Student: The target, an NADP-dependent 3-hydroxyisobutyrate dehydrogenase-like protein from Actinomycetes, has a bulky tryptophan in a loop at the binding site. Its sequence is MVGGDDRTYARVEPILRVLGKPTHIGANGQGLALKLAINISLAVQMLALSEGLLLADRSGVDRKLALQVMTESAIGSPMLKARAPLVLQLPDEAWFEIRLMQKDVDLALDLGRSLGVPLPSTISADEVLAVARTLGFARRDIAAFFAVLDQLTSDR

The starting design, a helical minibinder, is SWIDAFLEFYKGLDDHEKIVAVPQLQEVVVNAIDEIIKDEEKKQEYMRIAFKAYNGFLESDDEGEKEEYVKIILEVLQEVLDES

Predicted complex (target, then binder):
């Protein structure tokens, strides 16, 4: 019925069909919890990628090769693959700042405490985020975990 | 436009439905960029725009701002699909 771009509509219609059905996926109040779950997964994944990359780098594996292998393997994701170029070359303008991620991580840790949900990897990510802020990375992209770890390893 | 139609549907969702739907939309957009855009510089620029809008949606407390971020994500999808 909508005029204009028939090709574009056909490609997005499957999305609209899913969203257009009156599907209630969660209970009241679960939107914030899901947002926090998404973002702590992002933080932990970026940290894990950075740790693995630094380990490979210091073992003599080429950084670009190691990053490519990790992000294109079964452990990779569209998110990690899209952000991979930023790990080796941090952008001047962050896509998502470390200080904003730390805010979400703090909220998630508070929620976990109130619900009795253990979040051990999120605690570790929070500690690295705090170090990153101390080192002056607060306004840099969350891809900066690698640079933070690399700096800590180089500083005696 | 289909973007306007999506935005009307989006405005009818409650908060937790929005937080489910928008990540699904973002995944579709990221996959489309990755599959369709072959120039690495252009690919990275589309990814930057899509992720900044997505993160803005997640972080904003204002529904008008959230709607604008969703519109940006949809516009990226439109532009990427037009290149194929």
């Amino acid at each position: 019925m909508v005029g204009g771009d028939d090709r574009t509509y056909a490609r997005v219609e499957p999305i609209l069909r899913v969203l257009g059905k009156p599907t209630h996926i969660g209970a009241n109040g679960q939107g914030l919890a899901l947002k926090l779950a998404i973002n702590i997964s992002l933080a932990v994944q970026m940290l894990a990628l950075s740790e693995g990359l630094l380990l490979a780098d210091r073992s003599g594996v080429d950084r670009k090769l190691a990053l490519q292998v990790m992000t294109e393997s079964a452990i990779g994701s569209p998110m990690l693959k899209a952000r991979a170029p930023l790990v080796l070359q941090l952008p001047d303008e962050a896509w998502f700042e470390i200080r904003l991620m730390q805010k979400d991580v703090d909220l998630a840790l508070d929620l976990g405490r109130s619900l009795g949900v253990p979040l051990p990897s999120t605690i570790s990510a929070d500690e690295v985020l705090a170090v990153a802020r101390t080192l002056g990375f607060a306004r840099r992209d969350i891809a900066a975990f690698f640079a933070v770890l690399d700096q800590l390893t180089s500083d005696r | 436009s289909w973007i306007d139609a999506f935005l009307e549907f989006y405005k009818g969702l409650d908060d937790h439905e929005k937080i489910v739907a928008v990540p699904q939309l973002q995944e579709v957009v990221v996959n489309a960029i990755d599959e369709i855009i072959k120039d690495e510089e252009k690919k990275q620029e589309y990814m930057r725009i899509a992720f900044k809008a997505y993160n803005g949606f997640l972080e904003s407390d204002d529904e008008g701002e959230k709607e604008e971020y969703v519109k940006i994500i949809l516009e990226v999808l439109q532009e990427v699909l037009d290149e194929s």

Tutor: That tryptophan is W95, and the binder's third helix lies against it. Every structure and outcome here comes from prediction, with no experiment to confirm it.

Student: The first round is A21Q/N31A/M47I. In helix 2, A21 grazes target L19 and N31 grazes P78; in helix 3, M47 packs against target A82 and W95.

Tutor: Predicted affinity falls, and no reliable pose emerges. Branched isoleucine may fit poorly beside W95, but any of the three could be responsible.

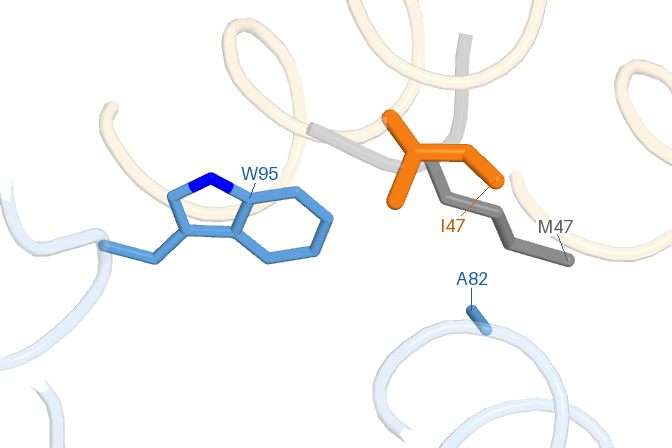
M47I beside target A82 and W95, with the old side chain gray, the new one orange and target residues blue. Throughout, dashed lines are the polar contacts of just the one model drawn; the discussion ignores those that don't recur across predictions.

Student: What about E17L/F51N/E59D? E17 skims target T23 and H24, and F51 rests on target M79, A82 and W95. E59 pairs with target K35 and touches F96, near the like-charged D104.

Tutor: This is predicted to weaken binding, again leaving the pose uncertain. Losing an aromatic ring from a hydrophobic patch is one plausible cause.

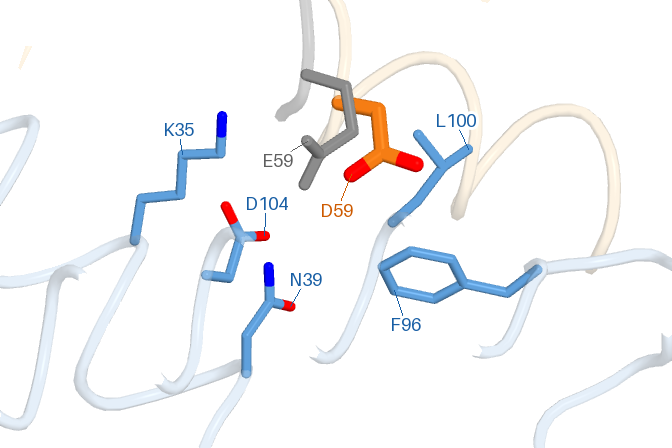
E59D with target K35, N39, F96 and D104.

Student: And P23D/V30P/E59D? P23 sits against target I38, and V30 against P78.

Tutor: It is expected to be a weaker binder, with no dependable placement. Proline could disrupt helix 2, and aspartate is a poor partner for isoleucine.

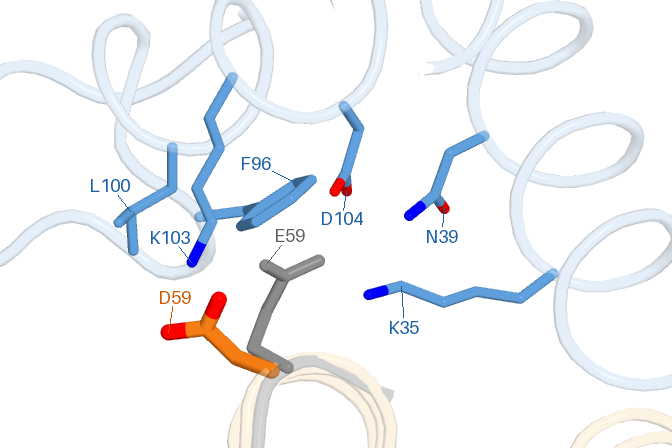
E59D laid onto the earlier design's pose, near target K35, F96, K103 and D104.

Student: Next is H16L. This helix 2 histidine touches target G26 and G31, hydrogen-bonding to the G26 backbone.

Tutor: Predicted affinity rises sharply, and this becomes the working design. Leucine packs against target Q30, G31 and L34, so nonpolar packing seems worth more here than the hydrogen bond. Contacts also shift elsewhere, with binder E35 gaining a salt bridge to target R11.

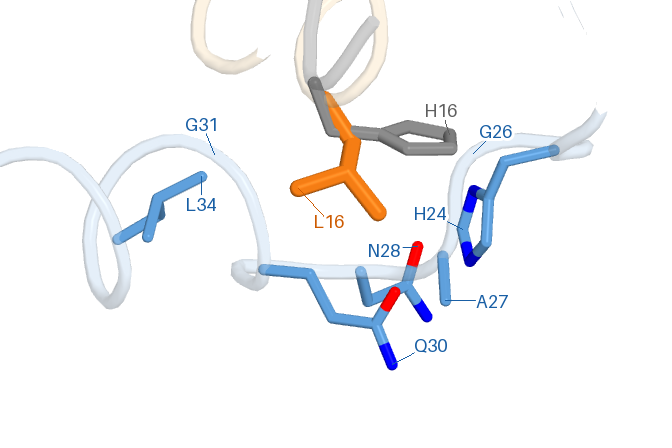
H16L among target G26, Q30, G31 and L34.

Student: How does Y54R fare? The tyrosine, in helix 3, only brushes target I38.

Tutor: It is predicted to diminish binding greatly, and the pose becomes unreliable. So light a contact doesn't explain that; perhaps the ring supports the binder's fold, or charge is unwelcome there.

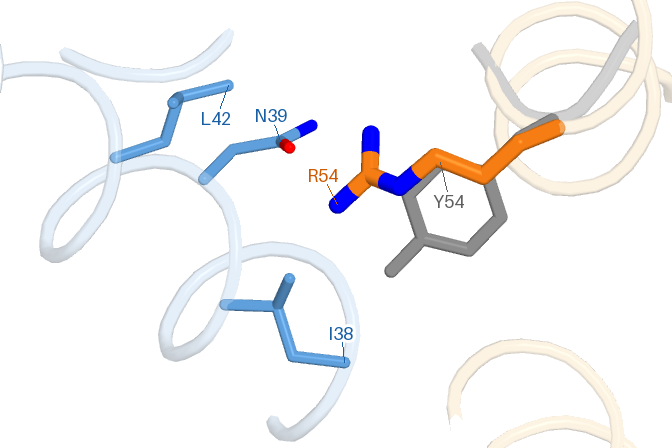
Y54R near target I38, N39 and L42.

Student: Then D14N/M47L/E59D. Loop residue D14 hydrogen-bonds to the target's G26 backbone, M47 lies on A82 and W95, and E59 now bonds to target N39 and touches F96.

Tutor: Predicted affinity drops. N14 touches target A27, and L47 keeps methionine's partners. D59 pairs with target K35 but misses N39 and F96, which may be the cost.

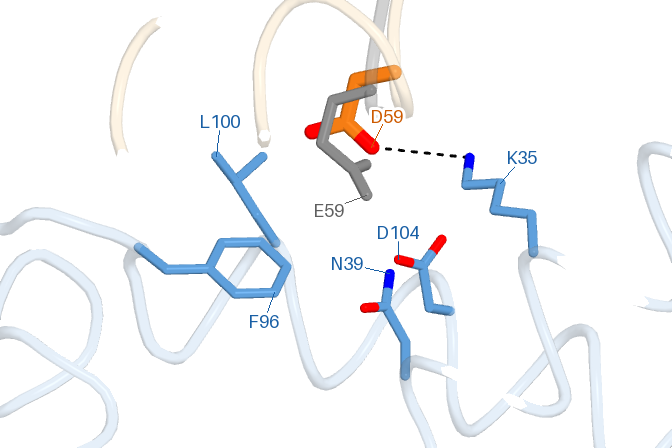
E59D beside target K35, N39, F96 and D104.

Student: What of D14N/A21Y/L58M? D14 and A21 sit as before, while helix 3's L58 packs on target K35 and bonds to it through its backbone.

Tutor: The trio is predicted to strengthen binding and joins the working design. Y21 hydrogen-bonds to target T23 and packs against I25, M58 keeps target K35 and adds I38, and N14 makes only glancing contacts. The larger side chains probably cover more surface, though none can be credited alone.

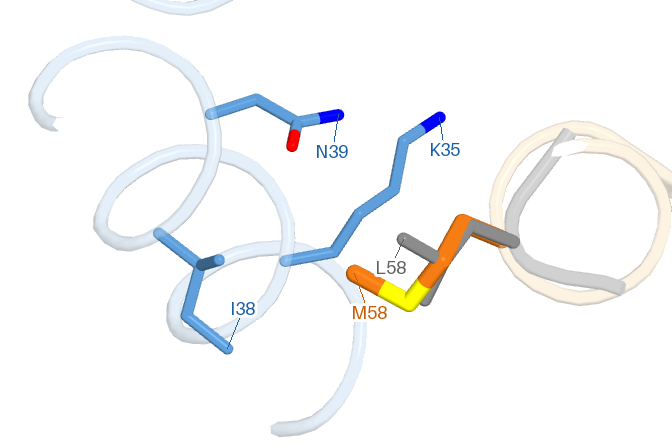
L58M with target K35, I38 and N39.

Student: Now A5L, in helix 1, where alanine just grazes target L19.

Tutor: Predicted affinity is essentially unchanged, so A5 stays. Leucine finds no lasting partner, suggesting that this position is peripheral.

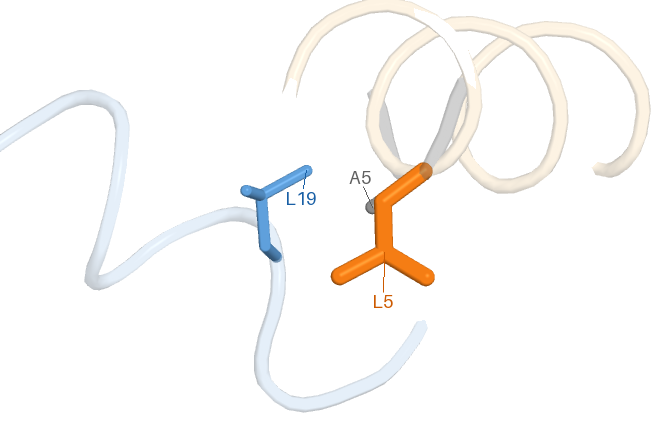
A5L near target L19.

Student: And E59D by itself? The glutamate currently engages target K35, N39 and F96.

Tutor: It is predicted to weaken binding. Aspartate pairs with target K103 instead and loses all those partners. The charge is the same, so reach probably matters. This may have contributed to the earlier losses involving E59D.

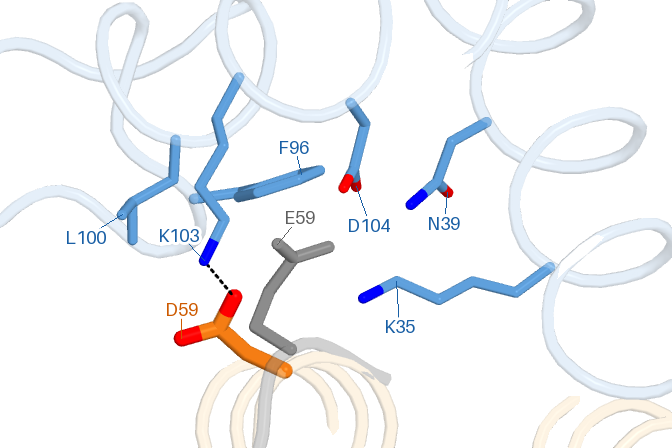
E59D among target K35, N39, F96 and K103.

Student: Next comes I19L/P23Y/D34E, all in helix 2. I19 packs against target G31, L34 and K35, P23 now skims I38, and D34 forms a salt bridge with K81.

Tutor: That is expected to be a much weaker binder. L19 loses target G31, E34 loses the salt bridge, and Y23 packs on target I38 while binder M58 leaves it. The tyrosine may be crowding its neighbour out.

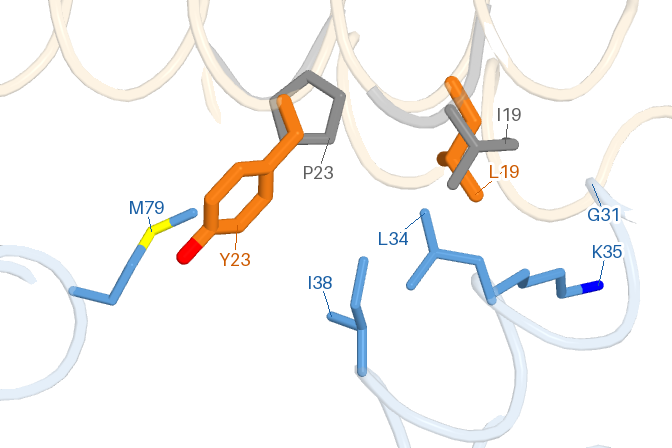
I19L/P23Y beside target G31, L34, K35 and I38.

Student: What happens with D15T/N55L/E59F? D15, in helix 2, hydrogen-bonds to target N28, G29 and G31. N55 bonds to the target's W95 backbone and touches F96, and E59 has its usual partners.

Tutor: Predicted affinity falls steeply, with no trustworthy pose. Stripping polar anchors from both helices at once is a likely reason.

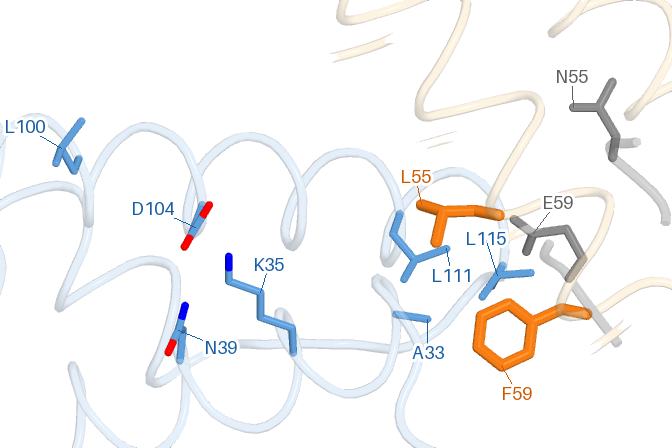
N55L/E59F with target K35, N39, L100 and D104.

Student: And L16Q/E17S/M58L? L16 nestles among target I25, G26, Q30, G31 and L34. E17 bonds to the backbone of target H24 and I25, and M58 covers target K35 and I38.

Tutor: They are predicted to diminish binding substantially. Q16 bonds to the target's A27 backbone but leaves G31 and L34, S17 bonds to target T23 instead, and L58 loses I38. The result fits a nonpolar preference at binder position 16, without isolating it.

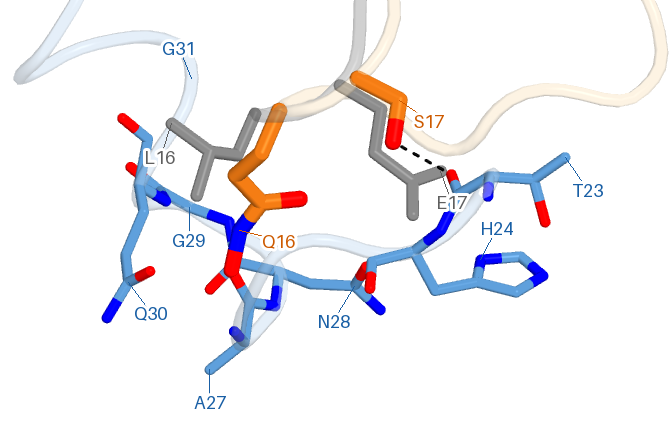
L16Q/E17S near target T23, H24, A27, Q30 and G31.

Student: How about I19V/P23T/V29A? I19 lies on target G31, L34 and K35, P23 brushes I38, and V29 has no steady partner.

Tutor: This is expected to be a stronger binder and becomes the working design. V19 keeps target G31 and L34, T23 still skims I38, and A29 stays clear of the target. No new contact accounts for the gain; replacing proline might relax helix 2.

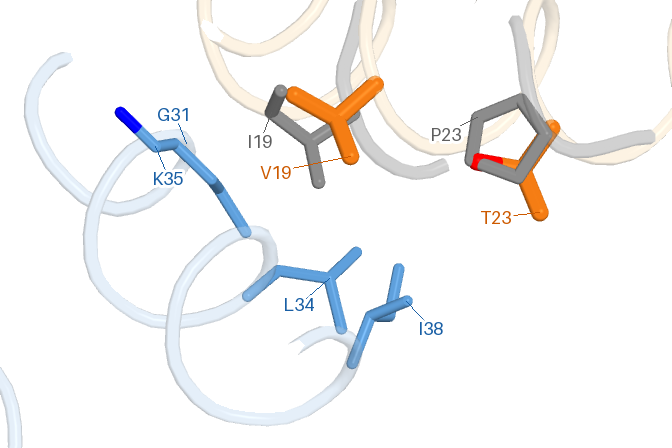
I19V/P23T with target G31, L34, K35 and I38.

Student: Then F6L/E27A/D34Y. F6, in helix 1, rests on target I15, E27 makes no lasting contact, and D34 pairs with target K81.

Tutor: Predicted affinity declines. L6 merely grazes target L16, and A27 remains out of contact. Y34 packs on target K81 and A82 and bonds to the P78 and A82 backbone, apparently too little to offset the lost salt bridge and ring packing.

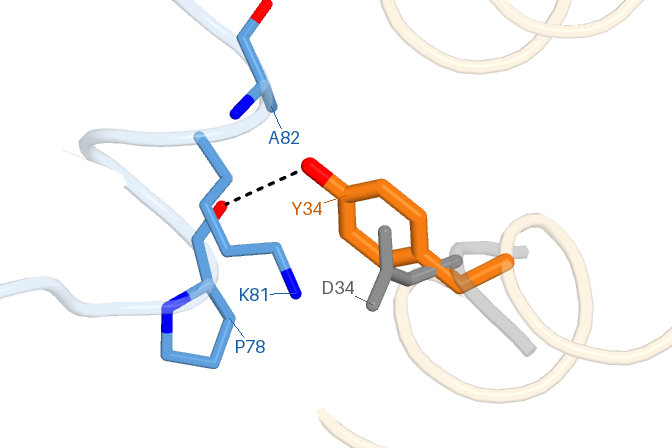
D34Y beside target P78, K81 and A82.

Student: What about Y54M/N55R/L81T? Y54 brushes target I38, N55 holds the W95 backbone and touches F96, and helix 4's L81 packs on target T8 and V12.

Tutor: The set is predicted to weaken binding. M54 has no steady contact, R55 keeps only target F96, and T81 only T8. Binder E59 also loses target K35, N39 and F96, so arginine may be disturbing that network.

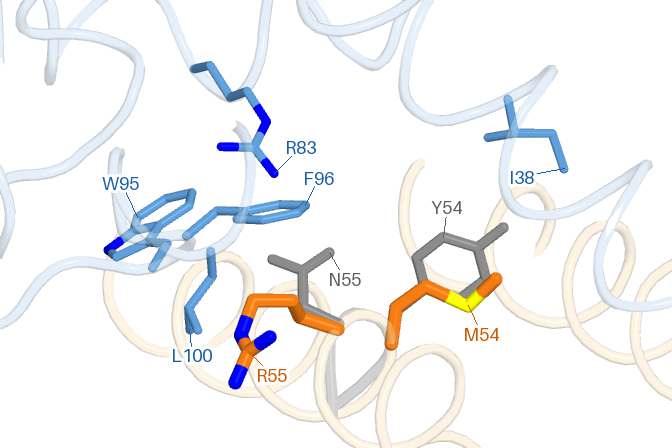
Y54M/N55R near target I38, R83, W95 and F96.

Student: And L16V/E17S/F51A? L16 touches target Q30, G31 and L34, E17 binds the H24 and I25 backbone, and F51 spans M79, A82 and W95.

Tutor: Predicted affinity drops heavily. V16 trades target G31 for G26, S17 bonds only to target I25, and A51 touches only W95. The smaller side chains probably leave gaps.

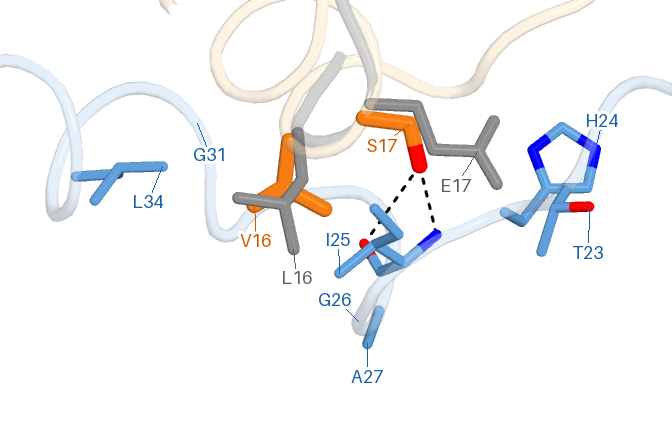
L16V/E17S with target H24, I25, G26, G31 and L34.

Student: Next is L25I/I36R/F51N. In helix 2, L25 leans on target I15 and I36 has no regular partner; F51 spans its usual patch.

Tutor: It is expected to be a far weaker binder. Binder I25 retains target I15 and R36 finds no partner, while N51 loses target M79 and A82. That makes the missing ring the leading suspect, though arginine might also upset the fold.

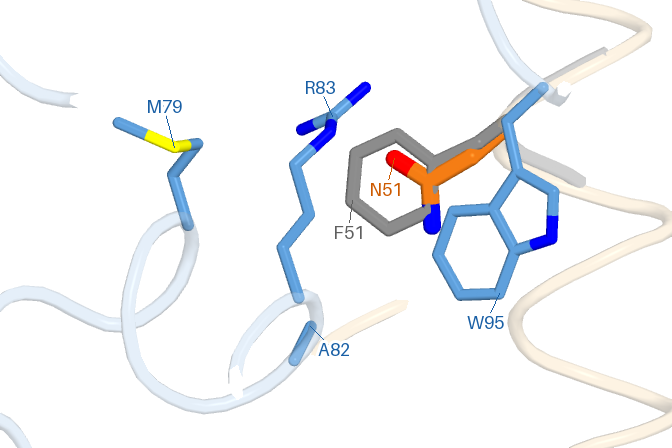
F51N beside target M79, A82 and W95.

Student: What does E59I do alone, given glutamate's contacts with target K35, N39 and F96?

Tutor: It is predicted to diminish binding. Isoleucine keeps target F96 but can form neither the salt bridge nor the hydrogen bond. Those appear to outweigh any repulsion from target D104.

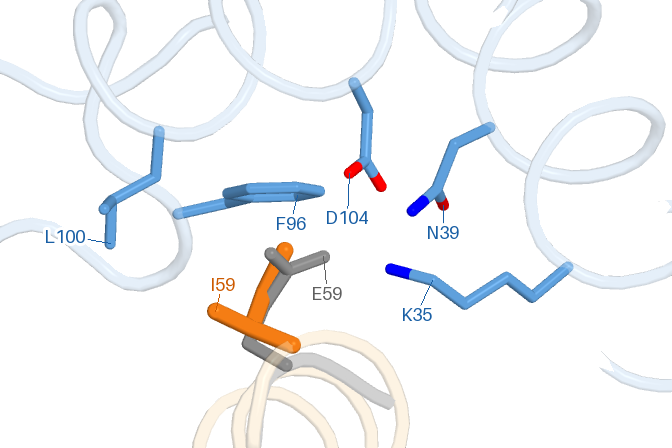
E59I among target K35, N39, F96 and D104.

Student: And F9T/E17W/K52F? F9, in helix 1, covers target V18 and L19, and E17 binds the H24 and I25 backbone. K52, in helix 3, pairs with target E93 and lies on W95.

Tutor: Predicted affinity falls. T9 scarcely reaches target L19, W17 packs on target T23 without the backbone bonds, and F52 loses E93 and only skims W95. The new rings seem to be poor substitutes for those polar contacts.

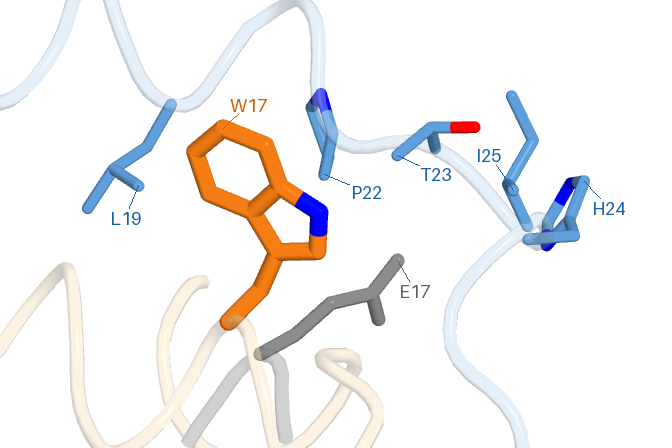
E17W near target T23, H24 and I25.

Student: Which design comes out best overall?

Tutor: The one carrying D14N/H16L/I19V/A21Y/P23T/V29A/L58M. It has a confidently modelled interface and is expected to bind far more strongly than the start. Its sequence is SWIDAFLEFYKGLNDLEKVVYVTQLQEVAVNAIDEIIKDEEKKQEYMRIAFKAYNGFMESDDEGEKEEYVKIILEVLQEVLDES

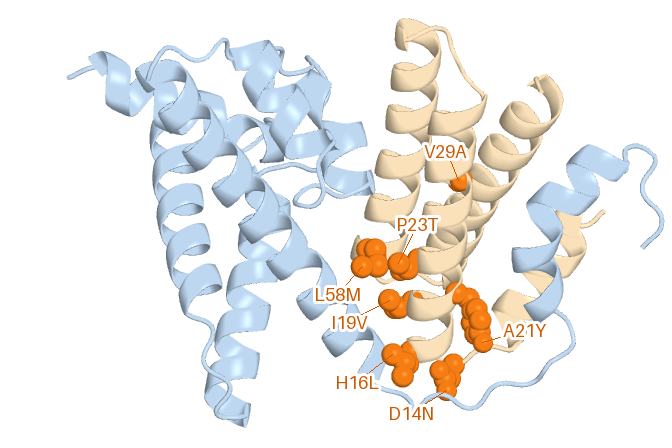
The final complex, with the target pale blue, the binder pale orange and side chains that differ from the start as orange spheres.

Student: So what does this target want from a binder?

Tutor: The clearest preferences in the predictions are leucine at binder position 16, against target Q30, G31 and L34; glutamate at 59, long enough to reach target K35, N39 and F96; and tyrosine over arginine at 54.

Combined mutations give less certain guidance. They favor F51 on the target's M79, A82 and W95 patch, with binder M47 alongside, and hydrophobic cover for the target's V12 to L19 stretch from binder F6, F9 and L81. Binder Y21 and M58 extend the packing, while compact residues suit positions 19 and 23. They also favor keeping binder D15, E17 and N55 for bonds to the target backbone, and binder D34 and K52 for salt bridges to target K81 and E93.

The predictions argue against shrinking the hydrophobic anchors or making them polar, shortening the glutamate at 59, and replacing well-placed polar side chains with greasy ones.